Substitutions in a nanobody designed against an HTH arsR-type domain-containing protein

The target was an HTH arsR-type domain-containing protein: MSKSEAGLKLLPVIEQGCCAPLAAEPLSSEQSVDLAKAFKALGDPVRLRLLSLITSAQGESCVCDLTAAFDLTGPTISHHLKVLREAGLVGSERRGTWVYYWPRTETLSQLSGLLSAPGLVPGS

The starting nanobody, numbered sequentially rather than by an antibody scheme, was: QLQLVESGGGLVQAGGSMRLSCAASRNSGELAVGWHRQAPGKQRELVAKIFASRTYYADSVKGRFTISRDNTKNTVYLQMNSLKVEDTAVYYCAAYNFTTDEEYWGQGTQVTVSS

Structure prediction before any mutation:
Amino acid sequence: MSKSEAGLKLLPVIEQGCCAPLAAEPLSSEQSVDLAKAFKALGDPVRLRLLSLITSAQGESCVCDLTAAFDLTGPTISHHLKVLREAGLVGSERRGTWVYYWPRTETLSQLSGLLSAPGLVPGS
Amino acid sequence: QLQLVESGGGLVQAGGSMRLSCAASRNSGELAVGWHRQAPGKQRELVAKIFASRTYYADSVKGRFTISRDNTKNTVYLQMNSLKVEDTAVYYCAAYNFTTDEEYWGQGTQVTVSS
């Protein structure tokens, strides 16, 4: 078993290999509930910026570097990171007294695929 | 439980300097520590923070205040230079543990800047 990702909750629809693009097939009610949680997590400027910092880092991000980028308190940053983690957008690991974060690329790839619109692009 | 005790406050003339101390009751080197202030009738605001040697300063204090940490004494300092009347407030030390989600606050120390 690879690193302790087994203890992280992924959205059920992501684990099962969601989804055709929206242009190809309408979402089921169950799919829409699960996917909405991921998009809701991204619908906040602090969380979007946190995700971009985590995704653009070379390797893993220490929470100490993430917090230095904001004029927010520790509890507020911790809350935002928890929302991203529970939405399956980032992984995290406690290593002694430090917490490290990394992007969940499988989740990001599936969300990107969902929003792709190959049949909607006009001919040149 | 971790206790934080602020000291070093008092009366100082505008343009003067003062150093606040925040002493922790046990090893606190892994905690994110911040100084906050609350002027009468105003909301509490973050002034400066330090975590793993990274620092942050509010725009209103950049260049005048310096936060630092001495882990051998479990103490965080706020050096305040070029003080203004607007800096008058109760200053609070707060610490946060990102692994346990626990937050700790001191009782506050008064800083009064007179013209």

Nothing was measured at the bench; all structures and effects on binding are a model's predictions.

The first mutant combined E to N at position 30, in CDR1, with K to Q at position 49, in CDR2. E30 had rested against target T97, while K49 had hydrogen-bonded to the backbone of target T67, F70 and L72. The pair was predicted to impair binding, so the starting design remained the parent. The mutant could not be placed reliably on the target. A shorter, neutral glutamine would probably struggle to replace a lysine amine among backbone carbonyls, though the two substitutions were not separated here.

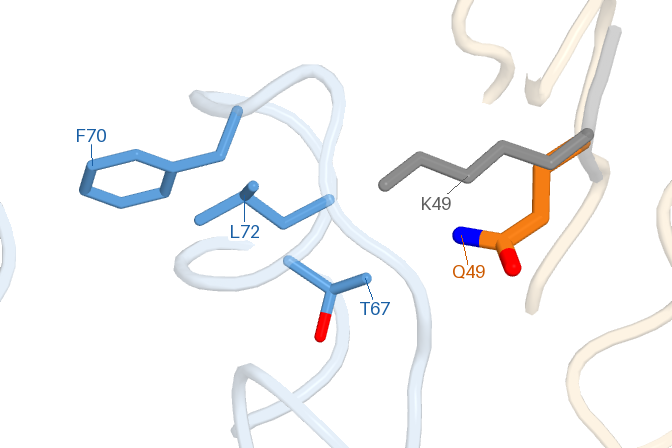
K to Q at binder position 49, with the old side chain in gray, the new one in orange, and target T67, F70 and L72 in blue. Dashes in these pictures mark polar contacts in a single prediction; the description keeps to bonds found in a majority of the models.

Next came E to D at position 30 alone, shortening the side chain that lay on target T97. This mutant scored about level with the parent and was not kept. Aspartate still reached T97, suggesting that the contact did not need glutamate's extra methylene.

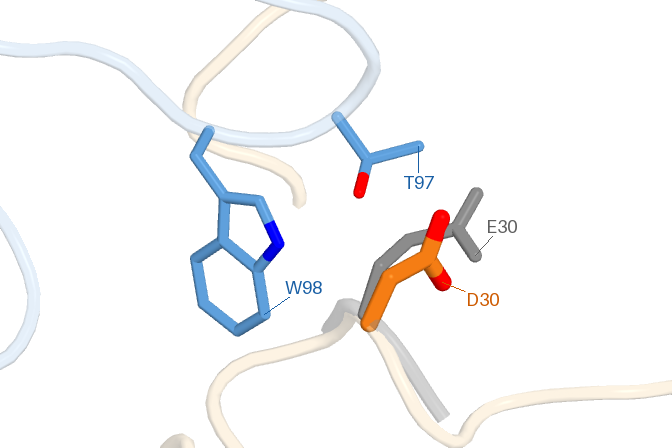
E to D at binder position 30, with target T97 and W98.

In CDR3, F to L at position 98 replaced a ring nestled among target V63, T67, G74, I77 and S78. The substitution was predicted to destabilize the complex severely and was dropped. No dependable binding mode emerged. Leucine is hydrophobic too, but it probably lacked the size and flat face to cover this mostly helical patch.

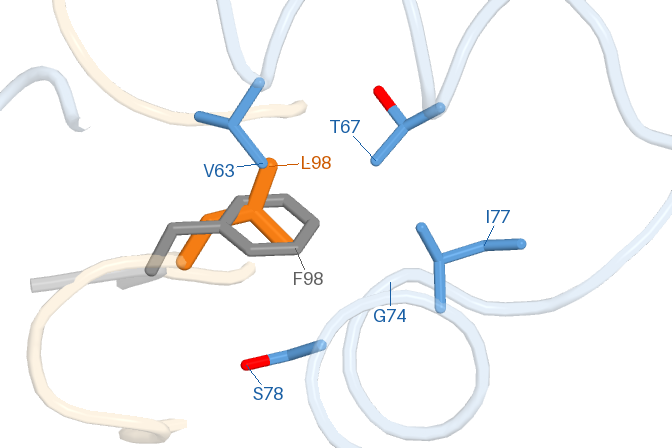
F to L at binder position 98, with target V63, T67, G74, I77 and S78.

In the same loop, Y to F at position 96 removed the hydroxyl from a tyrosine that lay against target G74, P75 and S78 and hydrogen-bonded to S78. This was predicted to improve binding, and the mutant became the parent. Phenylalanine kept the packing without the hydrogen bond. A hydroxyl must shed water to enter an interface, and this one may not have recovered that cost by bonding to the serine.

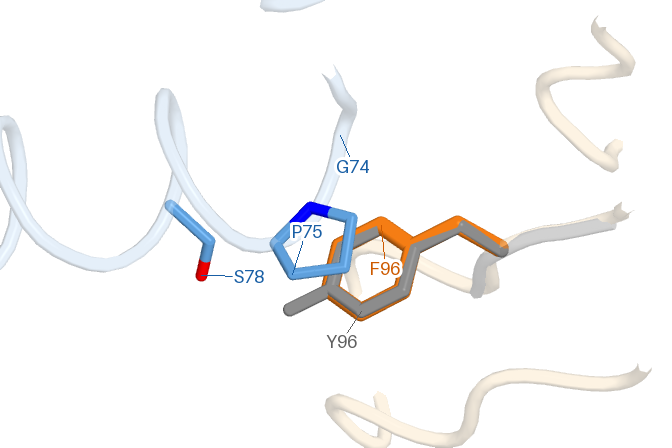
Y to F at binder position 96, with target G74, P75 and S78.

E to I at position 30 exchanged the acid beside target T97 for a branched hydrophobic residue. Predicted binding was essentially unchanged, and the parent stayed. Isoleucine leaned on T97 just as both acids had, so this contact appeared indifferent to charge.

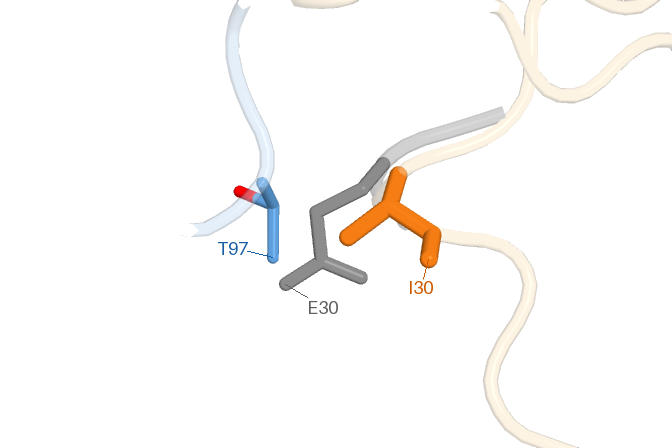
E to I at binder position 30, with target T97.

The following mutant paired E to G at position 30 with Y to N at position 56, in CDR2. The glutamate had touched target T97, and the tyrosine had lain against F70 and D71 in a target loop. The mutant scored above the parent, and both substitutions were carried forward. G30 only grazed target T97 and W98, while N56 hydrogen-bonded to the backbone of target A68. Elsewhere, the binder's framework residue L46 gained contact with target T73, and binder A52 lost contact with target C64. Given how little aspartate or isoleucine had mattered at position 30, the new backbone bond was a plausible source of the gain, but neither substitution was tried alone.

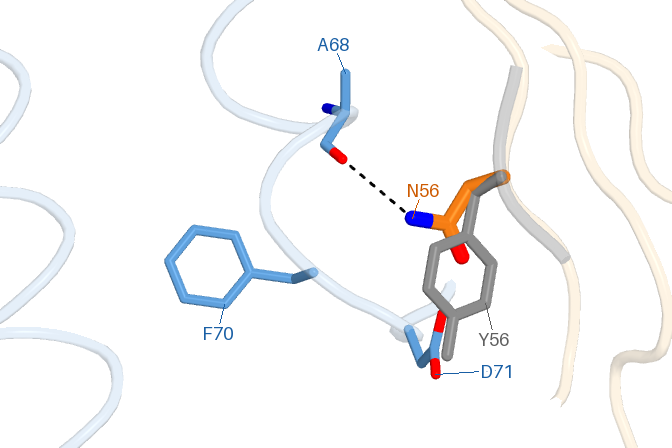
Y to N at binder position 56, with target A68, F70 and D71.

Two CDR3 substitutions then came together, T to Q at position 99 and E to M at position 103. In the parent, T99 sat against target R94, T97 and V99, and E103 against target P75. The combination was predicted to impair binding greatly and was discarded. The model found no convincing arrangement of the two proteins. Glutamine may have been too long for the threonine's place, although the methionine could also have contributed.

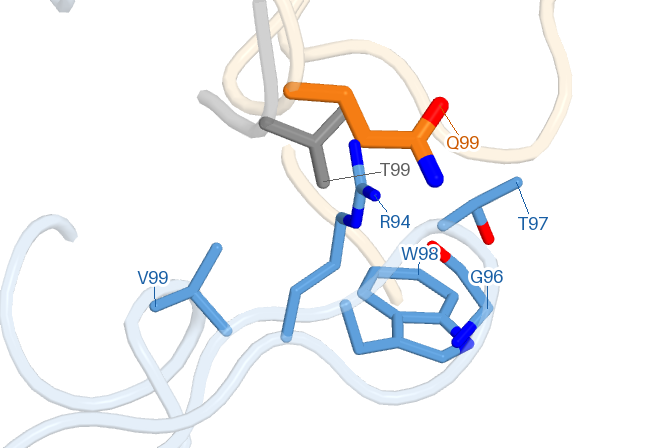
T to Q at binder position 99, overlaid on the parent's pose, with target R94, G96, T97, W98 and V99.

F to I at position 98 put a beta-branched side chain in place of the ring that contacted target V63, T67, G74, I77 and S78. It scored far below the parent and was set aside. Its placement on the target was uncertain, as the leucine mutant's had been. With both isomers faring so poorly, hydrophobicity alone seemed insufficient here.

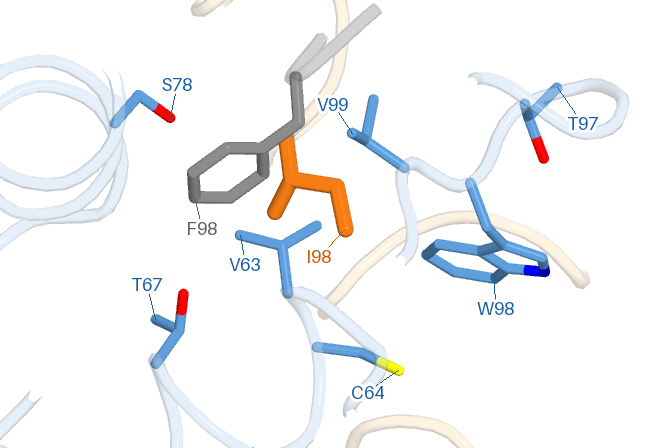
F to I at binder position 98, with target V63, C64, T67, S78, T97, W98 and V99.

K to W at position 49 exchanged the lysine bonded to the backbone of target T67, F70 and L72 for an indole. This was predicted to destabilize the complex strongly, so lysine was retained. Tryptophan lay against target T67 and A68 but made none of those hydrogen bonds. Binder N56 picked up a bond to the backbone of target F70, and binder R54 lost its packing against target D65. The carbonyls where a helix runs out into a loop are natural partners for a positive amine, and aromatic packing was apparently a poor replacement. That reading also fitted the earlier mutant carrying glutamine here.

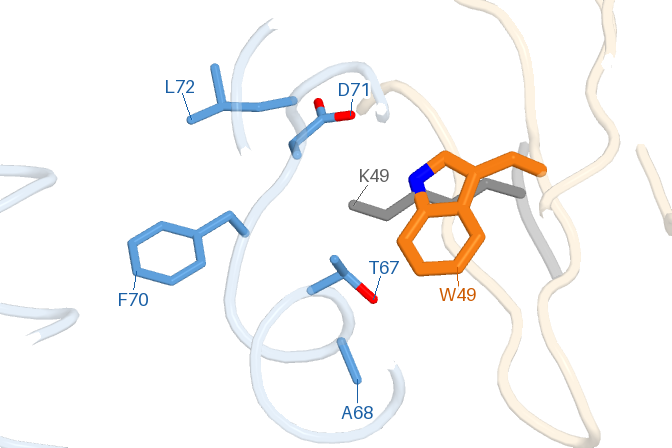
K to W at binder position 49, with target T67, A68, F70, D71 and L72.

T to R at position 99 changed only the threonine that met target R94, T97 and V99. The mutant scored well below the parent, a large loss, and went no further. It gave no trustworthy docked structure. Arginine would bring a positive charge close to target R94, but the simpler inference, which would also cover glutamine, was that a long side chain did not fit against these strand and loop residues.

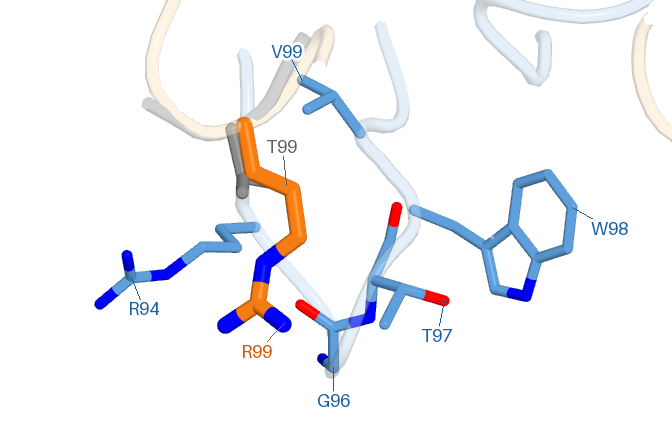
T to R at binder position 99, overlaid on the parent's pose, with target R94, G96, T97, W98 and V99.

A to Y at position 58 enlarged a CDR2 residue that had no persistent contact with the target. The predicted stability of the complex hardly moved, and alanine stayed. Tyrosine found no lasting partner either, so the position probably lay outside the working interface. Binder L46 lost its contact with target T73 at no evident cost.

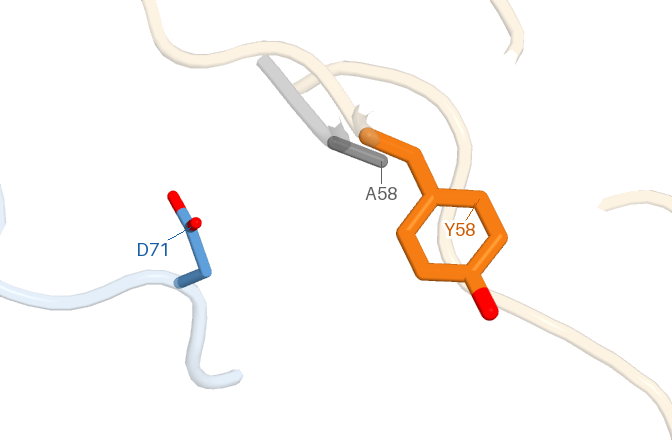
A to Y at binder position 58, with target D71.

Another mutant joined F to Y at position 96 with F to Q at position 98. F96 had covered target G74, P75 and S78, and F98 had covered target V63, T67, G74, I77 and S78. Together the substitutions were predicted to impair binding severely, and neither was kept. The model could not settle on how this mutant sat. A polar amide probably suited the site of F98 no better than the aliphatic residues had, though the restored hydroxyl at position 96 may have added to the loss.

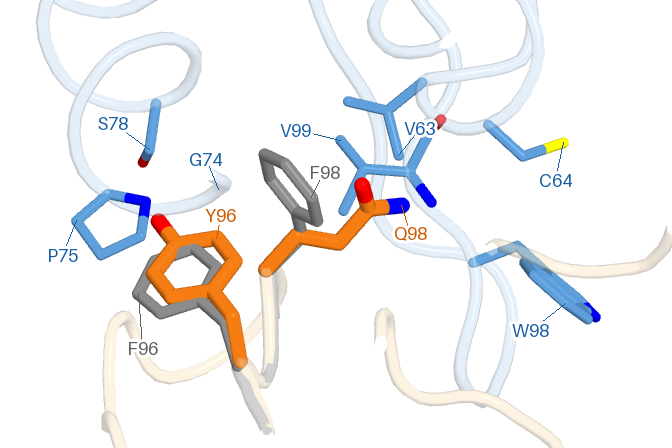
F to Q at binder position 98 and F to Y at position 96, overlaid on the parent's pose, with target V63, C64, G74, P75, S78, W98 and V99.

In CDR1, A to E at position 32 replaced an alanine that made no consistent contact with the target. The substitution was predicted to stabilize the complex, and this mutant became the parent. E32 hydrogen-bonded to target T67 and to the backbone of target G74. Binder K49 gained a further hydrogen bond to T67, while binder L46 lost contact with target T73. Glutamate presumably reached polar groups that alanine could not. G74 lies at the start of a helix, where free backbone amides tend to welcome a carboxylate.

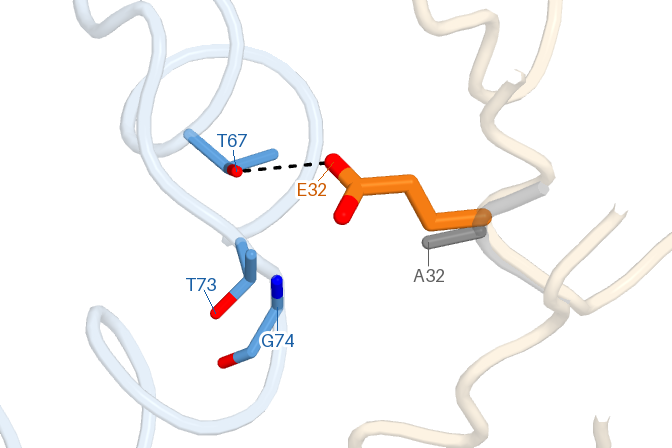
A to E at binder position 32, with target T67, T73 and G74.

On this background, F to Y at position 96 returned the hydroxyl to the ring lying on target G74, P75 and S78. The mutant scored below the parent, and phenylalanine was kept. Tyrosine made the same packing contacts and re-formed its hydrogen bond to S78. The comparison had now run in both directions with the same answer, supporting the idea that this bond did not pay for the polar group it required.

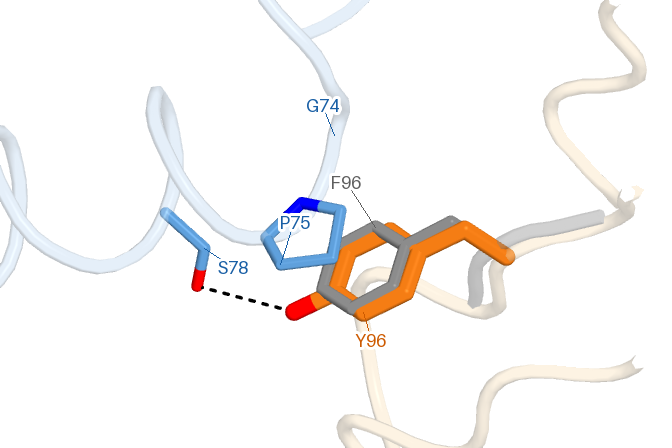
F to Y at binder position 96, with target G74, P75 and S78.

T to L at position 55, in CDR2, was then combined with F to L at position 98. T55 had only brushed target A68, whereas F98 was seated among target V63, T67, G74, I77 and S78. The pair was predicted to destabilize the complex greatly and was rejected. No well-defined complex was obtained. Leucine at position 98 had already caused a large loss alone and could account for this one, leaving the effect of L55 unknown.

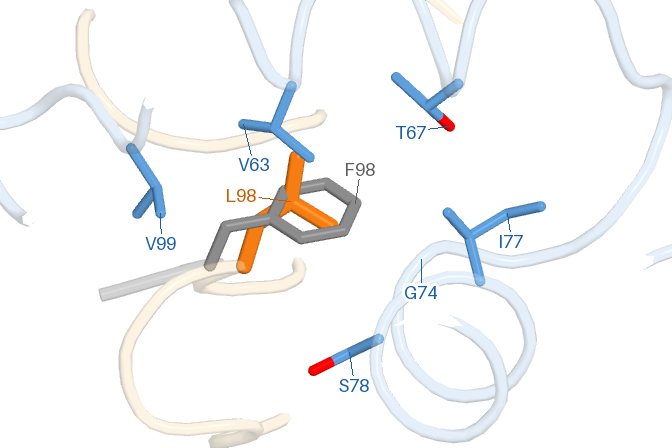
F to L at binder position 98, overlaid on the parent's pose, with target V63, T67, G74, I77, S78 and V99.

R to K at position 54 altered a CDR2 arginine that lay along target C64 and A68 and formed a salt bridge with target D65. The mutant scored about the same as the parent and was not adopted. Lysine preserved the salt bridge and the A68 contact, though not the one with C64. Binder A52 regained contact with target C64, and binder E103 lost contact with target P75. The positive charge may have mattered more than which side chain carried it.

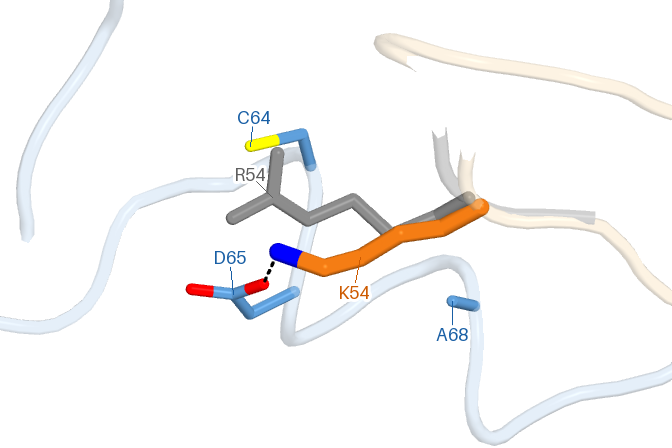
R to K at binder position 54, with target C64, D65 and A68.

The best design therefore carried E to G at position 30, A to E at position 32, Y to N at position 56 and Y to F at position 96. It scored far above the starting nanobody, and its interface was modelled with confidence. Its sequence was: QLQLVESGGGLVQAGGSMRLSCAASRNSGGLEVGWHRQAPGKQRELVAKIFASRTNYADSVKGRFTISRDNTKNTVYLQMNSLKVEDTAVYYCAAFNFTTDEEYWGQGTQVTVSS

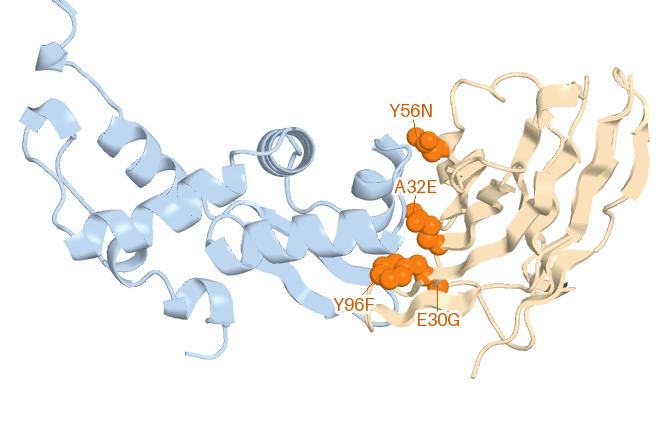
The whole final complex, with the target in pale blue, the binder in pale orange, and the side chains that differ from the start as orange spheres.

Overall, the predictions favored a binder that laid two phenylalanines on the target's helical surface. F98 covered the patch formed by target V63, T67, G74, I77 and S78, and every mutant lacking it scored far lower. F96 lay beside it on target G74, P75 and S78, where it was preferred to tyrosine. Around these rings, the favored polar residues met the target's backbone: lysine at position 49 for T67, F70 and L72, glutamate at position 32 for G74 and the T67 side chain, and, less certainly, asparagine at position 56 for A68. Either arginine or lysine served at position 54 opposite target D65, and a compact threonine was preferred at position 99. Binder positions 30 and 58 were indifferent to the single substitutions tried. The predictions argued against aliphatic or polar replacements at position 98, a hydroxyl on the ring at position 96, long side chains at position 99, and giving up the lysine at position 49.